# Antibody mutants against a CPXCG motif-containing protein

The target is the CPXCG motif-containing cysteine-rich protein from Arcobacteraceae.

Target sequence: MEELNLTCPYCRQAITILLDTGVFGYTEIVDDCEVCCRPIEVSYNVEDGIVTTFNYNLIEGNEF

Starting antibody Fv, with heavy (HC) and light (LC) chains each numbered sequentially: VH: QVQLVQSGAEVKKPGASVKVSCKAFGYTFTDTVNHWVRQAPGQGLEWVGWINPENGNTNYAQKFQGRVTMTRDTSISTAYMELSRLRSDDTAVYYCARDTIVSPAPDIWGQGTMVTVSS VL: DIQMTQSPSSVSASVGDRVTIACRASESVYNQLNWYQQRPGKAPQLLIYAANNLESGVPSRFSGSGSGTDFTLTINSLQPEDFATYYCQQDLVLPETFGGGTKLEIK

This is the structural model for those sequences.
Amino acid sequence: MEELNLTCPYCRQAITILLDTGVFGYTEIVDDCEVCCRPIEVSYNVEDGIVTTFNYNLIEGNEF
Amino acid sequence: QVQLVQSGAEVKKPGASVKVSCKAFGYTFTDTVNHWVRQAPGQGLEWVGWINPENGNTNYAQKFQGRVTMTRDTSISTAYMELSRLRSDDTAVYYCARDTIVSPAPDIWGQGTMVTVSS
Amino acid sequence: DIQMTQSPSSVSASVGDRVTIACRASESVYNQLNWYQQRPGKAPQLLIYAANNLESGVPSRFSGSGSGTDFTLTINSLQPEDFATYYCQQDLVLPETFGGGTKLEIK
């Protein structure tokens, strides 16, 4: 597991997400912001135990 | 039609304060984050901070902590940046910009507000 | 803070040339790297987000590549309107930080 420090796209607070670096290739997870509890969909790629790309999507939109 | 429109240029003396406004058009102001970025004449871009218009939460770059205050008025879709105890090296163009919540890359920028600090 | 270093600081090139601009982060930013174009007297404009995604309305002659700490902006077939300064920026962590800029001069 690798800790990723980033800014929450919803509340803009500094948060930490745990990424599984024991896999190879592309992975998608959903992790809740530890501050605002809103779900963040994270996609990332692992090559040789290293996260090479990282993107996130918001499952909850900006209020329909 | 999506745009950010900033208040006009300001000339200030050292020790004064300045308040720059940034009005949003064509999108839902509270669904985005408002950044402030400055550029001294002939220099690069420097991030000052951001405000979340929905809740008023802010984060400032450390060098501005204690001198900058960012606020907003959601009823008129306007963000504000106030910088106090001005000094000559605060002379810069101050930009506001929004990001989208899906991708925190500032994609729409205001036209900039020149703030000149001279004695 | 994550320091962003751009090179070269300036470059002169001719219309039709291919130009590459480098950006290096002091620690991994994964693919959370944006590129901006700033024409003289204008606000910056977003060109590329998340290392290699072309912003809507940006000509296809612009492209981005790289991940981790090393990133490249490429302009294929340089046009006169590409005279500008180019900035990279990381948005992984606060404070968001910009590179020092690369001024592109057209011969």

All structures and effects on binding are computed predictions, untested by experiment.

## 1. LC Tyr30 to His

Q: With the starting design as the template, what does LC Tyr30 to His do in CDR-L1?

A: The predicted effect is negative. Histidine offers a smaller, more polar ring, but neither design has a reliable binding position, so contacts cannot explain the result.

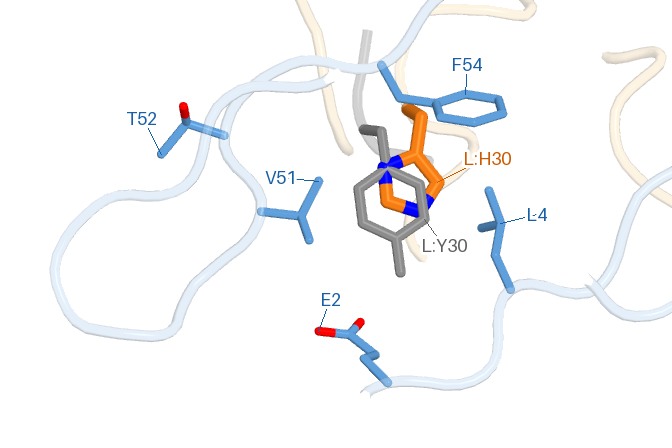
LC Tyr30 to His near target Glu2, Leu4 and Phe54, with the old side chain gray, the new orange and target residues blue. The close-ups each come from a single predicted structure, whose polar contacts are dashed; some don't hold up in repeat predictions, and the text doesn't count them.

## 2. LC Tyr30 to Asp

Q: What about an acid there, LC Tyr30 to Asp?

A: This swap is also predicted to be negative. A short, charged side chain replaces the ring, and the pose stays uncertain.

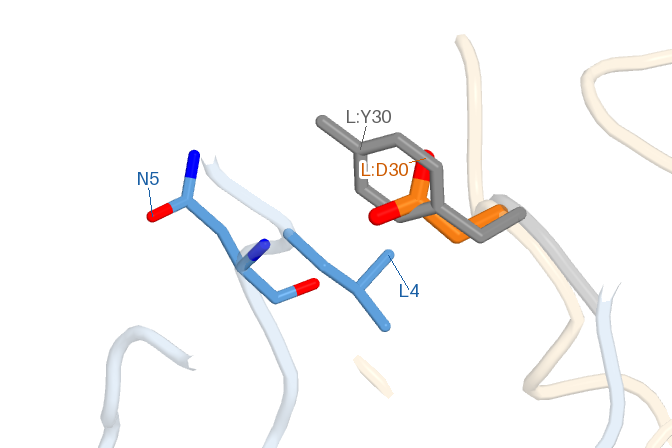
LC Tyr30 to Asp near target Leu4 and Asn5, with the old binder overlaid on the new pose.

## 3. HC Asp31 to Thr, LC Asn31 to Asp

Q: What follows from pairing HC Asp31 to Thr with LC Asn31 to Asp?

A: The prediction is negative. CDR-H1 loses a charge while CDR-L1 gains one, and no dependable pose shows which matters.

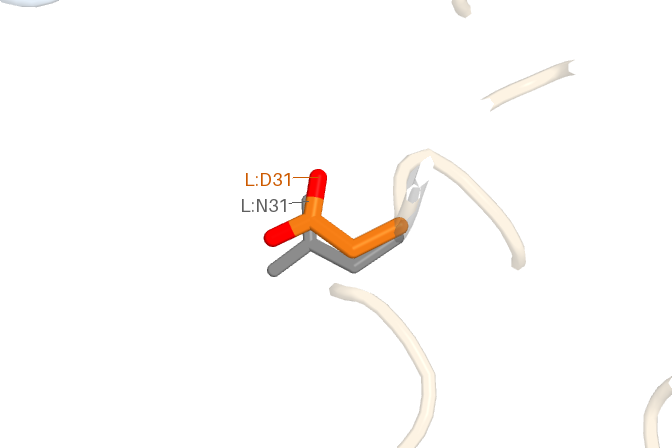
LC Asn31 to Asp, overlaid on the new pose, with no target residue close enough to draw.

## 4. LC Val93 to Tyr

Q: How does LC Val93 to Tyr fare in CDR-L3?

A: Its predicted effect is negative. The ring may be too bulky, though the uncertain placement leaves that a guess.

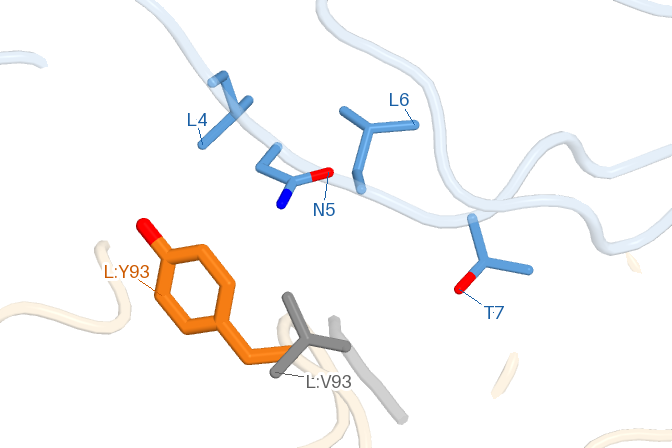
LC Val93 to Tyr beside target Leu4 through Thr7.

## 5. LC Gln32 to Leu

Q: Does LC Gln32 to Leu, removing an amide from CDR-L1, matter?

A: The predicted effect is about neutral. Neither version docks convincingly, and the template keeps glutamine.

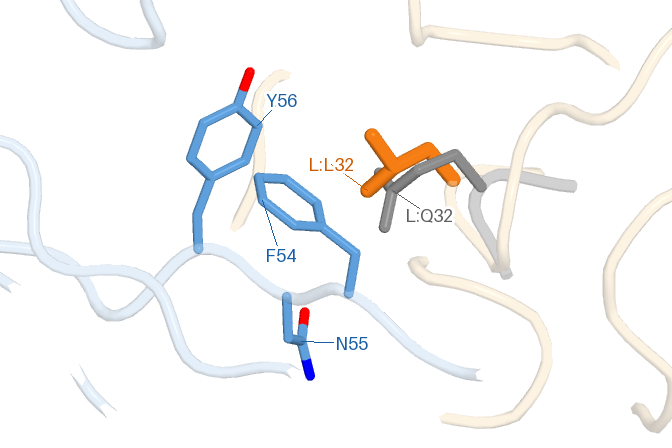
LC Gln32 to Leu beside target Phe54, Asn55 and Tyr56.

## 6. HC Asp99 to Glu, LC Tyr30 to Phe

Q: What comes of two conservative swaps, HC Asp99 to Glu in CDR-H3 and LC Tyr30 to Phe?

A: Together they have a negative predicted effect. The acid lengthens and the ring loses its hydroxyl, but there are no trustworthy contacts to interpret.

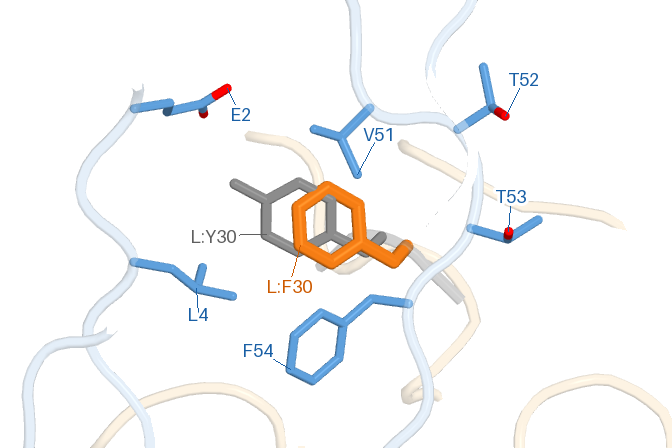
LC Tyr30 to Phe near target Glu2, Leu4 and Phe54.

## 7. HC Asp99 to Ile, LC Tyr30 to Trp

Q: And a more hydrophobic pair, HC Asp99 to Ile with LC Tyr30 to Trp?

A: Again the prediction is negative. A charge disappears and the ring grows; with the pose unresolved, neither can be singled out.

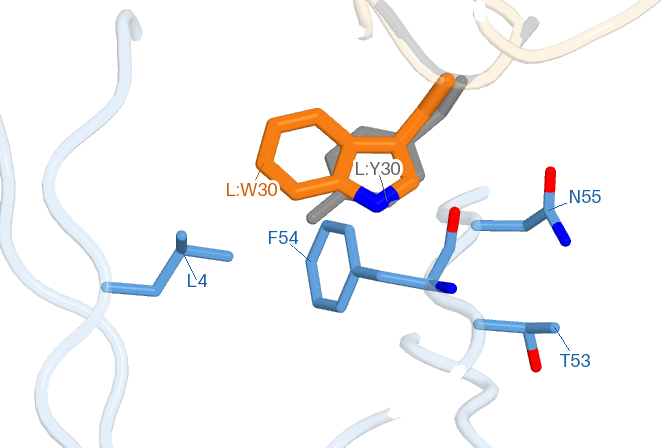
LC Tyr30 to Trp, overlaid on the new pose, near target Leu4, Thr53 and Phe54.

## 8. HC Pro104 to Glu, LC Gln32 to Asn

Q: What happens with HC Pro104 to Glu and LC Gln32 to Asn?

A: The modeled effect is negative. Losing proline may loosen CDR-H3, and asparagine has less reach than glutamine, but no reliable structure supports either explanation.

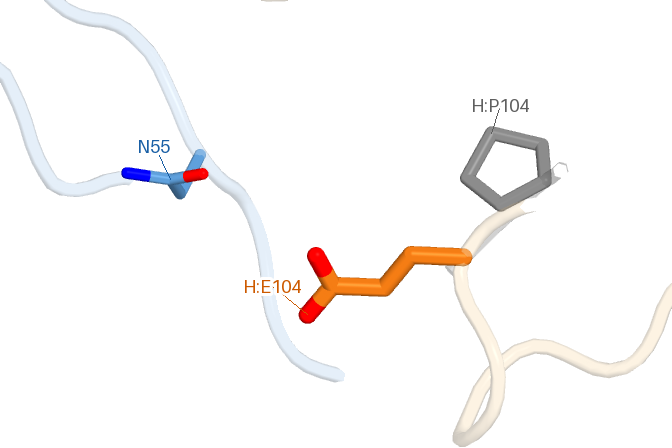
HC Pro104 to Glu, overlaid on the new pose, near target Asn55.

## 9. LC Tyr30 to Ser

Q: How does LC Tyr30 to Ser, keeping a hydroxyl without the ring, compare?

A: Its predicted effect is negative, and the pose remains unsettled. Taken with histidine and aspartate, this suggests that tyrosine's large ring is useful here.

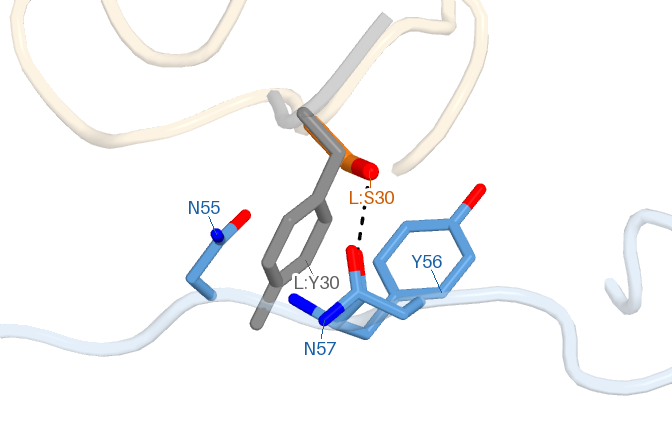
LC Tyr30 to Ser, overlaid on the new pose, near target Asn55, Tyr56 and Asn57.

## 10. LC Asp91 to Glu, LC Val93 to Ile

Q: What if two CDR-L3 side chains lengthen, LC Asp91 to Glu and LC Val93 to Ile?

A: The predicted effect is positive, and this mutant becomes the template. A credible pose now appears: LC Glu91 lies against target Arg12 and forms a salt bridge with it, while LC Ile93 only grazes target Asn5 and Thr7. The acid's extra reach plausibly helps, although neither swap is tested alone.

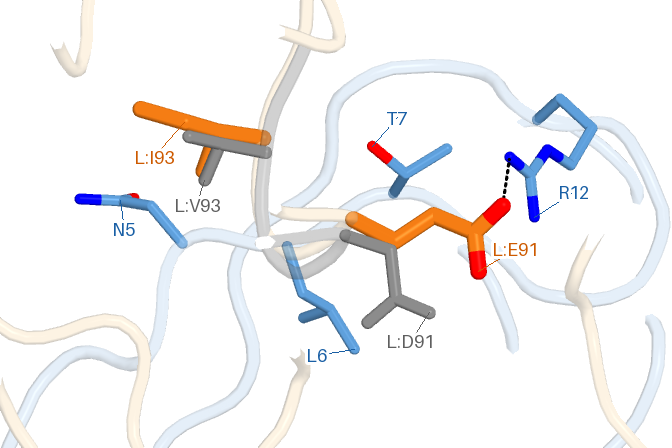
LC Asp91 to Glu and LC Val93 to Ile with target Asn5, Leu6, Thr7 and Arg12.

## 11. HC Asp31 to Tyr, HC Val33 to Phe

Q: What do aromatic swaps in CDR-H1, HC Asp31 to Tyr and HC Val33 to Phe, bring?

A: They bring a positive predicted effect, and both enter the template. Where HC Val33 rests on target Arg12 alone, phenylalanine also covers target Tyr10 and Cys11. HC Asp31 has no stable partner, whereas tyrosine brushes target Asn62. Broader packing may explain the gain, which belongs to the pair.

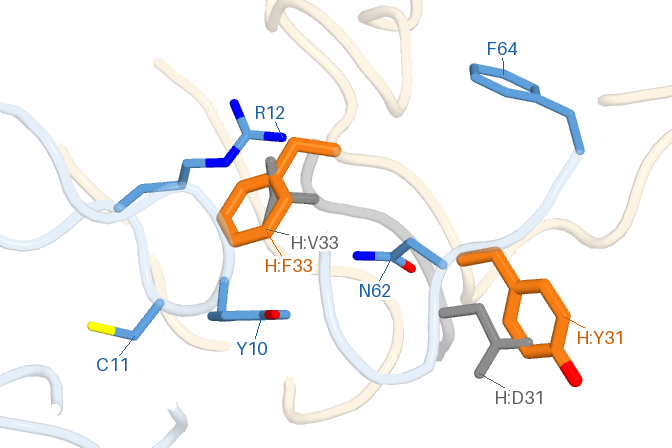
HC Asp31 to Tyr and HC Val33 to Phe with target Tyr10, Cys11, Arg12, Asn62 and Phe64.

## 12. HC Ile101 to Gly

Q: What does HC Ile101 to Gly, removing a CDR-H3 side chain, do?

A: The prediction is negative. Isoleucine packs against target Asn62, while glycine merely skims target Pro9, Tyr10, Arg12 and Leu58. Lost packing and a more flexible loop are possible costs.

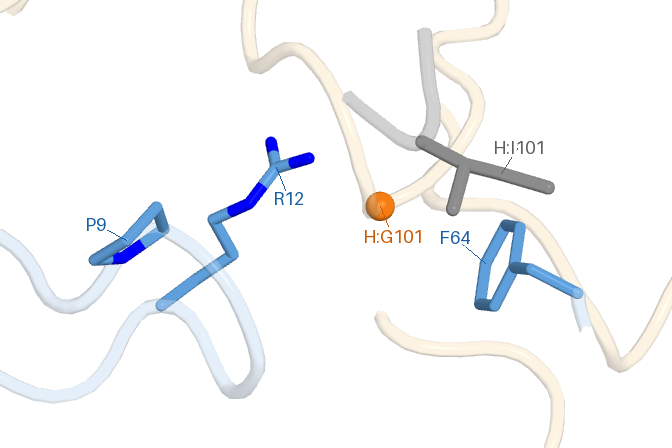
HC Ile101 to Gly, overlaid on the new pose, near target Pro9, Arg12 and Phe64.

## 13. HC Tyr31 to Thr, LC Leu94 to Thr

Q: How do HC Tyr31 to Thr and, in CDR-L3, LC Leu94 to Thr fare?

A: The predicted effect is roughly neutral, so the template stands. HC position 31 gives up its faint touch on target Asn62. LC position 94 still grazes target Thr7 but no longer Arg12, and LC Ile93 gains packing on target Leu6. The lost contacts are marginal, which may be why little changes.

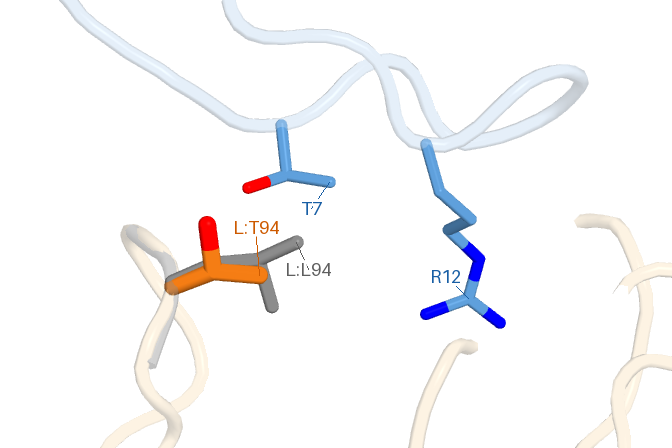
LC Leu94 to Thr beside target Thr7 and Arg12.

## 14. HC Ile101 to Met, LC Tyr30 to Ile

Q: What about HC Ile101 to Met together with LC Tyr30 to Ile?

A: The pair's predicted effect is negative. LC Tyr30 hydrogen-bonds to target Glu2 and sits against target Leu4, Val51, Thr52 and Phe54. Isoleucine keeps similar packing but cannot make that bond. Meanwhile, HC position 101 shifts from target Asn62 to Tyr10. Either change could outweigh the new packing of LC Ile93 on target Asn5 and LC Leu94 on target Thr7.

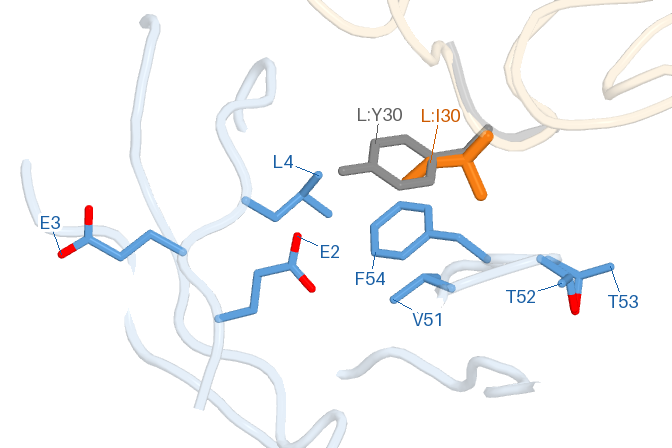
LC Tyr30 to Ile among target Glu2, Leu4, Val51, Thr52, Thr53 and Phe54.

## 15. HC Trp50 to Glu

Q: What happens when HC Trp50 to Glu trades a large ring for an acid in CDR-H2?

A: The predicted effect is strongly positive, and the swap joins the template. Tryptophan packs against target Arg12; glutamate keeps that packing and adds a salt bridge. LC Glu96 also gains a bridge to this arginine as HC Asp99 loses its own, and LC Leu94 settles onto target Thr7. The arginine's positive charge appears better served by this arrangement of acids.

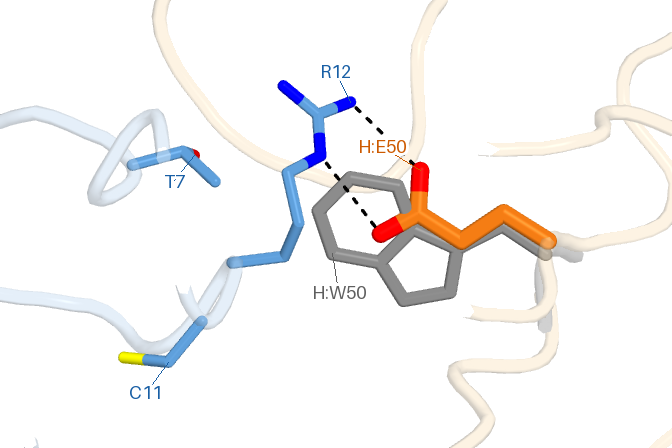
HC Trp50 to Glu with target Thr7, Cys11 and Arg12.

## 16. LC Leu92 to Ser

Q: How does LC Leu92 to Ser fare in CDR-L3?

A: The modeled effect is negative. The residue's backbone still hydrogen-bonds to target Thr7, but leucine's packing on target Leu6 and Phe54 disappears. Hydrogen bonds from LC Tyr30 to target Glu2 and LC Asn31 to target Asn55 also go, suggesting that leucine helps seat the neighboring loop.

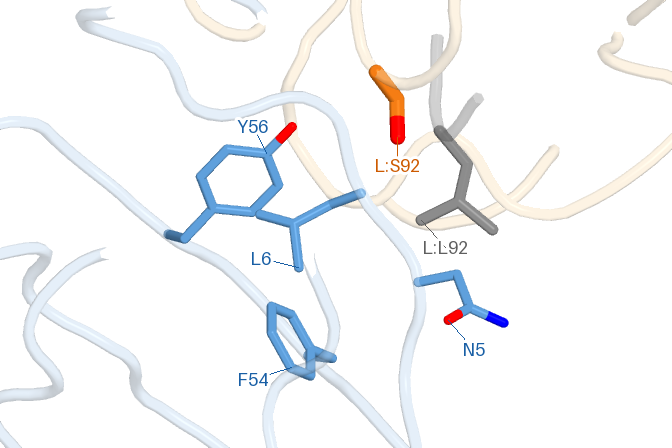
LC Leu92 to Ser near target Asn5, Leu6, Phe54 and Tyr56.

## What this target wants

The best design overall: VH: QVQLVQSGAEVKKPGASVKVSCKAFGYTFTYTFNHWVRQAPGQGLEWVGEINPENGNTNYAQKFQGRVTMTRDTSISTAYMELSRLRSDDTAVYYCARDTIVSPAPDIWGQGTMVTVSS VL: DIQMTQSPSSVSASVGDRVTIACRASESVYNQLNWYQQRPGKAPQLLIYAANNLESGVPSRFSGSGSGTDFTLTINSLQPEDFATYYCQQELILPETFGGGTKLEIK

It carries HC Tyr31, Phe33 and Glu50 with LC Glu91 and Ile93. Relative to the start, the predicted effect is strongly positive, with moderate confidence in the modeled interface.

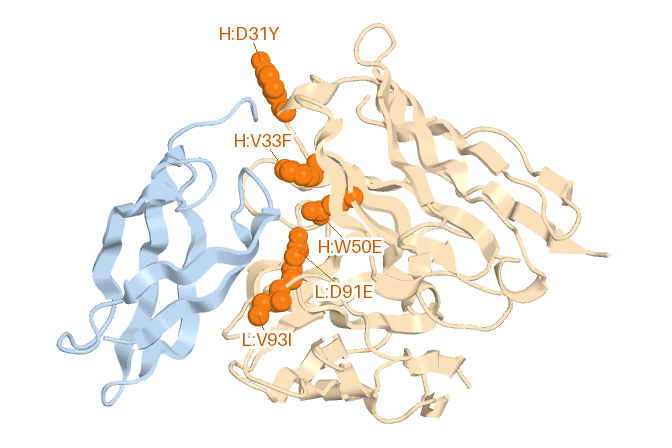
The whole complex, with the target pale blue, the binder pale orange and side chains that differ from the start as orange spheres.

The predictions favor acids and packing around target Arg12. HC Glu50 and LC Glu96 supply salt bridges, while HC Phe33 and LC Leu94 supply nonpolar surface. LC Glu91 is retained, though its earlier bridge is not among the final contacts.

Along the target's strands, they favor hydrophobic side chains backed by hydrogen bonds. LC Tyr30 covers target Leu4, Val51 and Phe54 while bonding to Glu2, and LC Leu92 covers target Leu6 and Phe54. LC Asn31 and Gln32 bond to the backbone of target Phe54, and the CDR-L3 backbone bonds to target Thr7.

Toward the target's C-terminus, the model places HC Pro104 on target Tyr56, and HC Tyr31 and Ile101 on target Phe64, although HC position 31 seems tolerant of change.

The predictions argue against replacing LC Tyr30, putting a small polar residue in place of LC Leu92, or stripping the side chain from HC Ile101.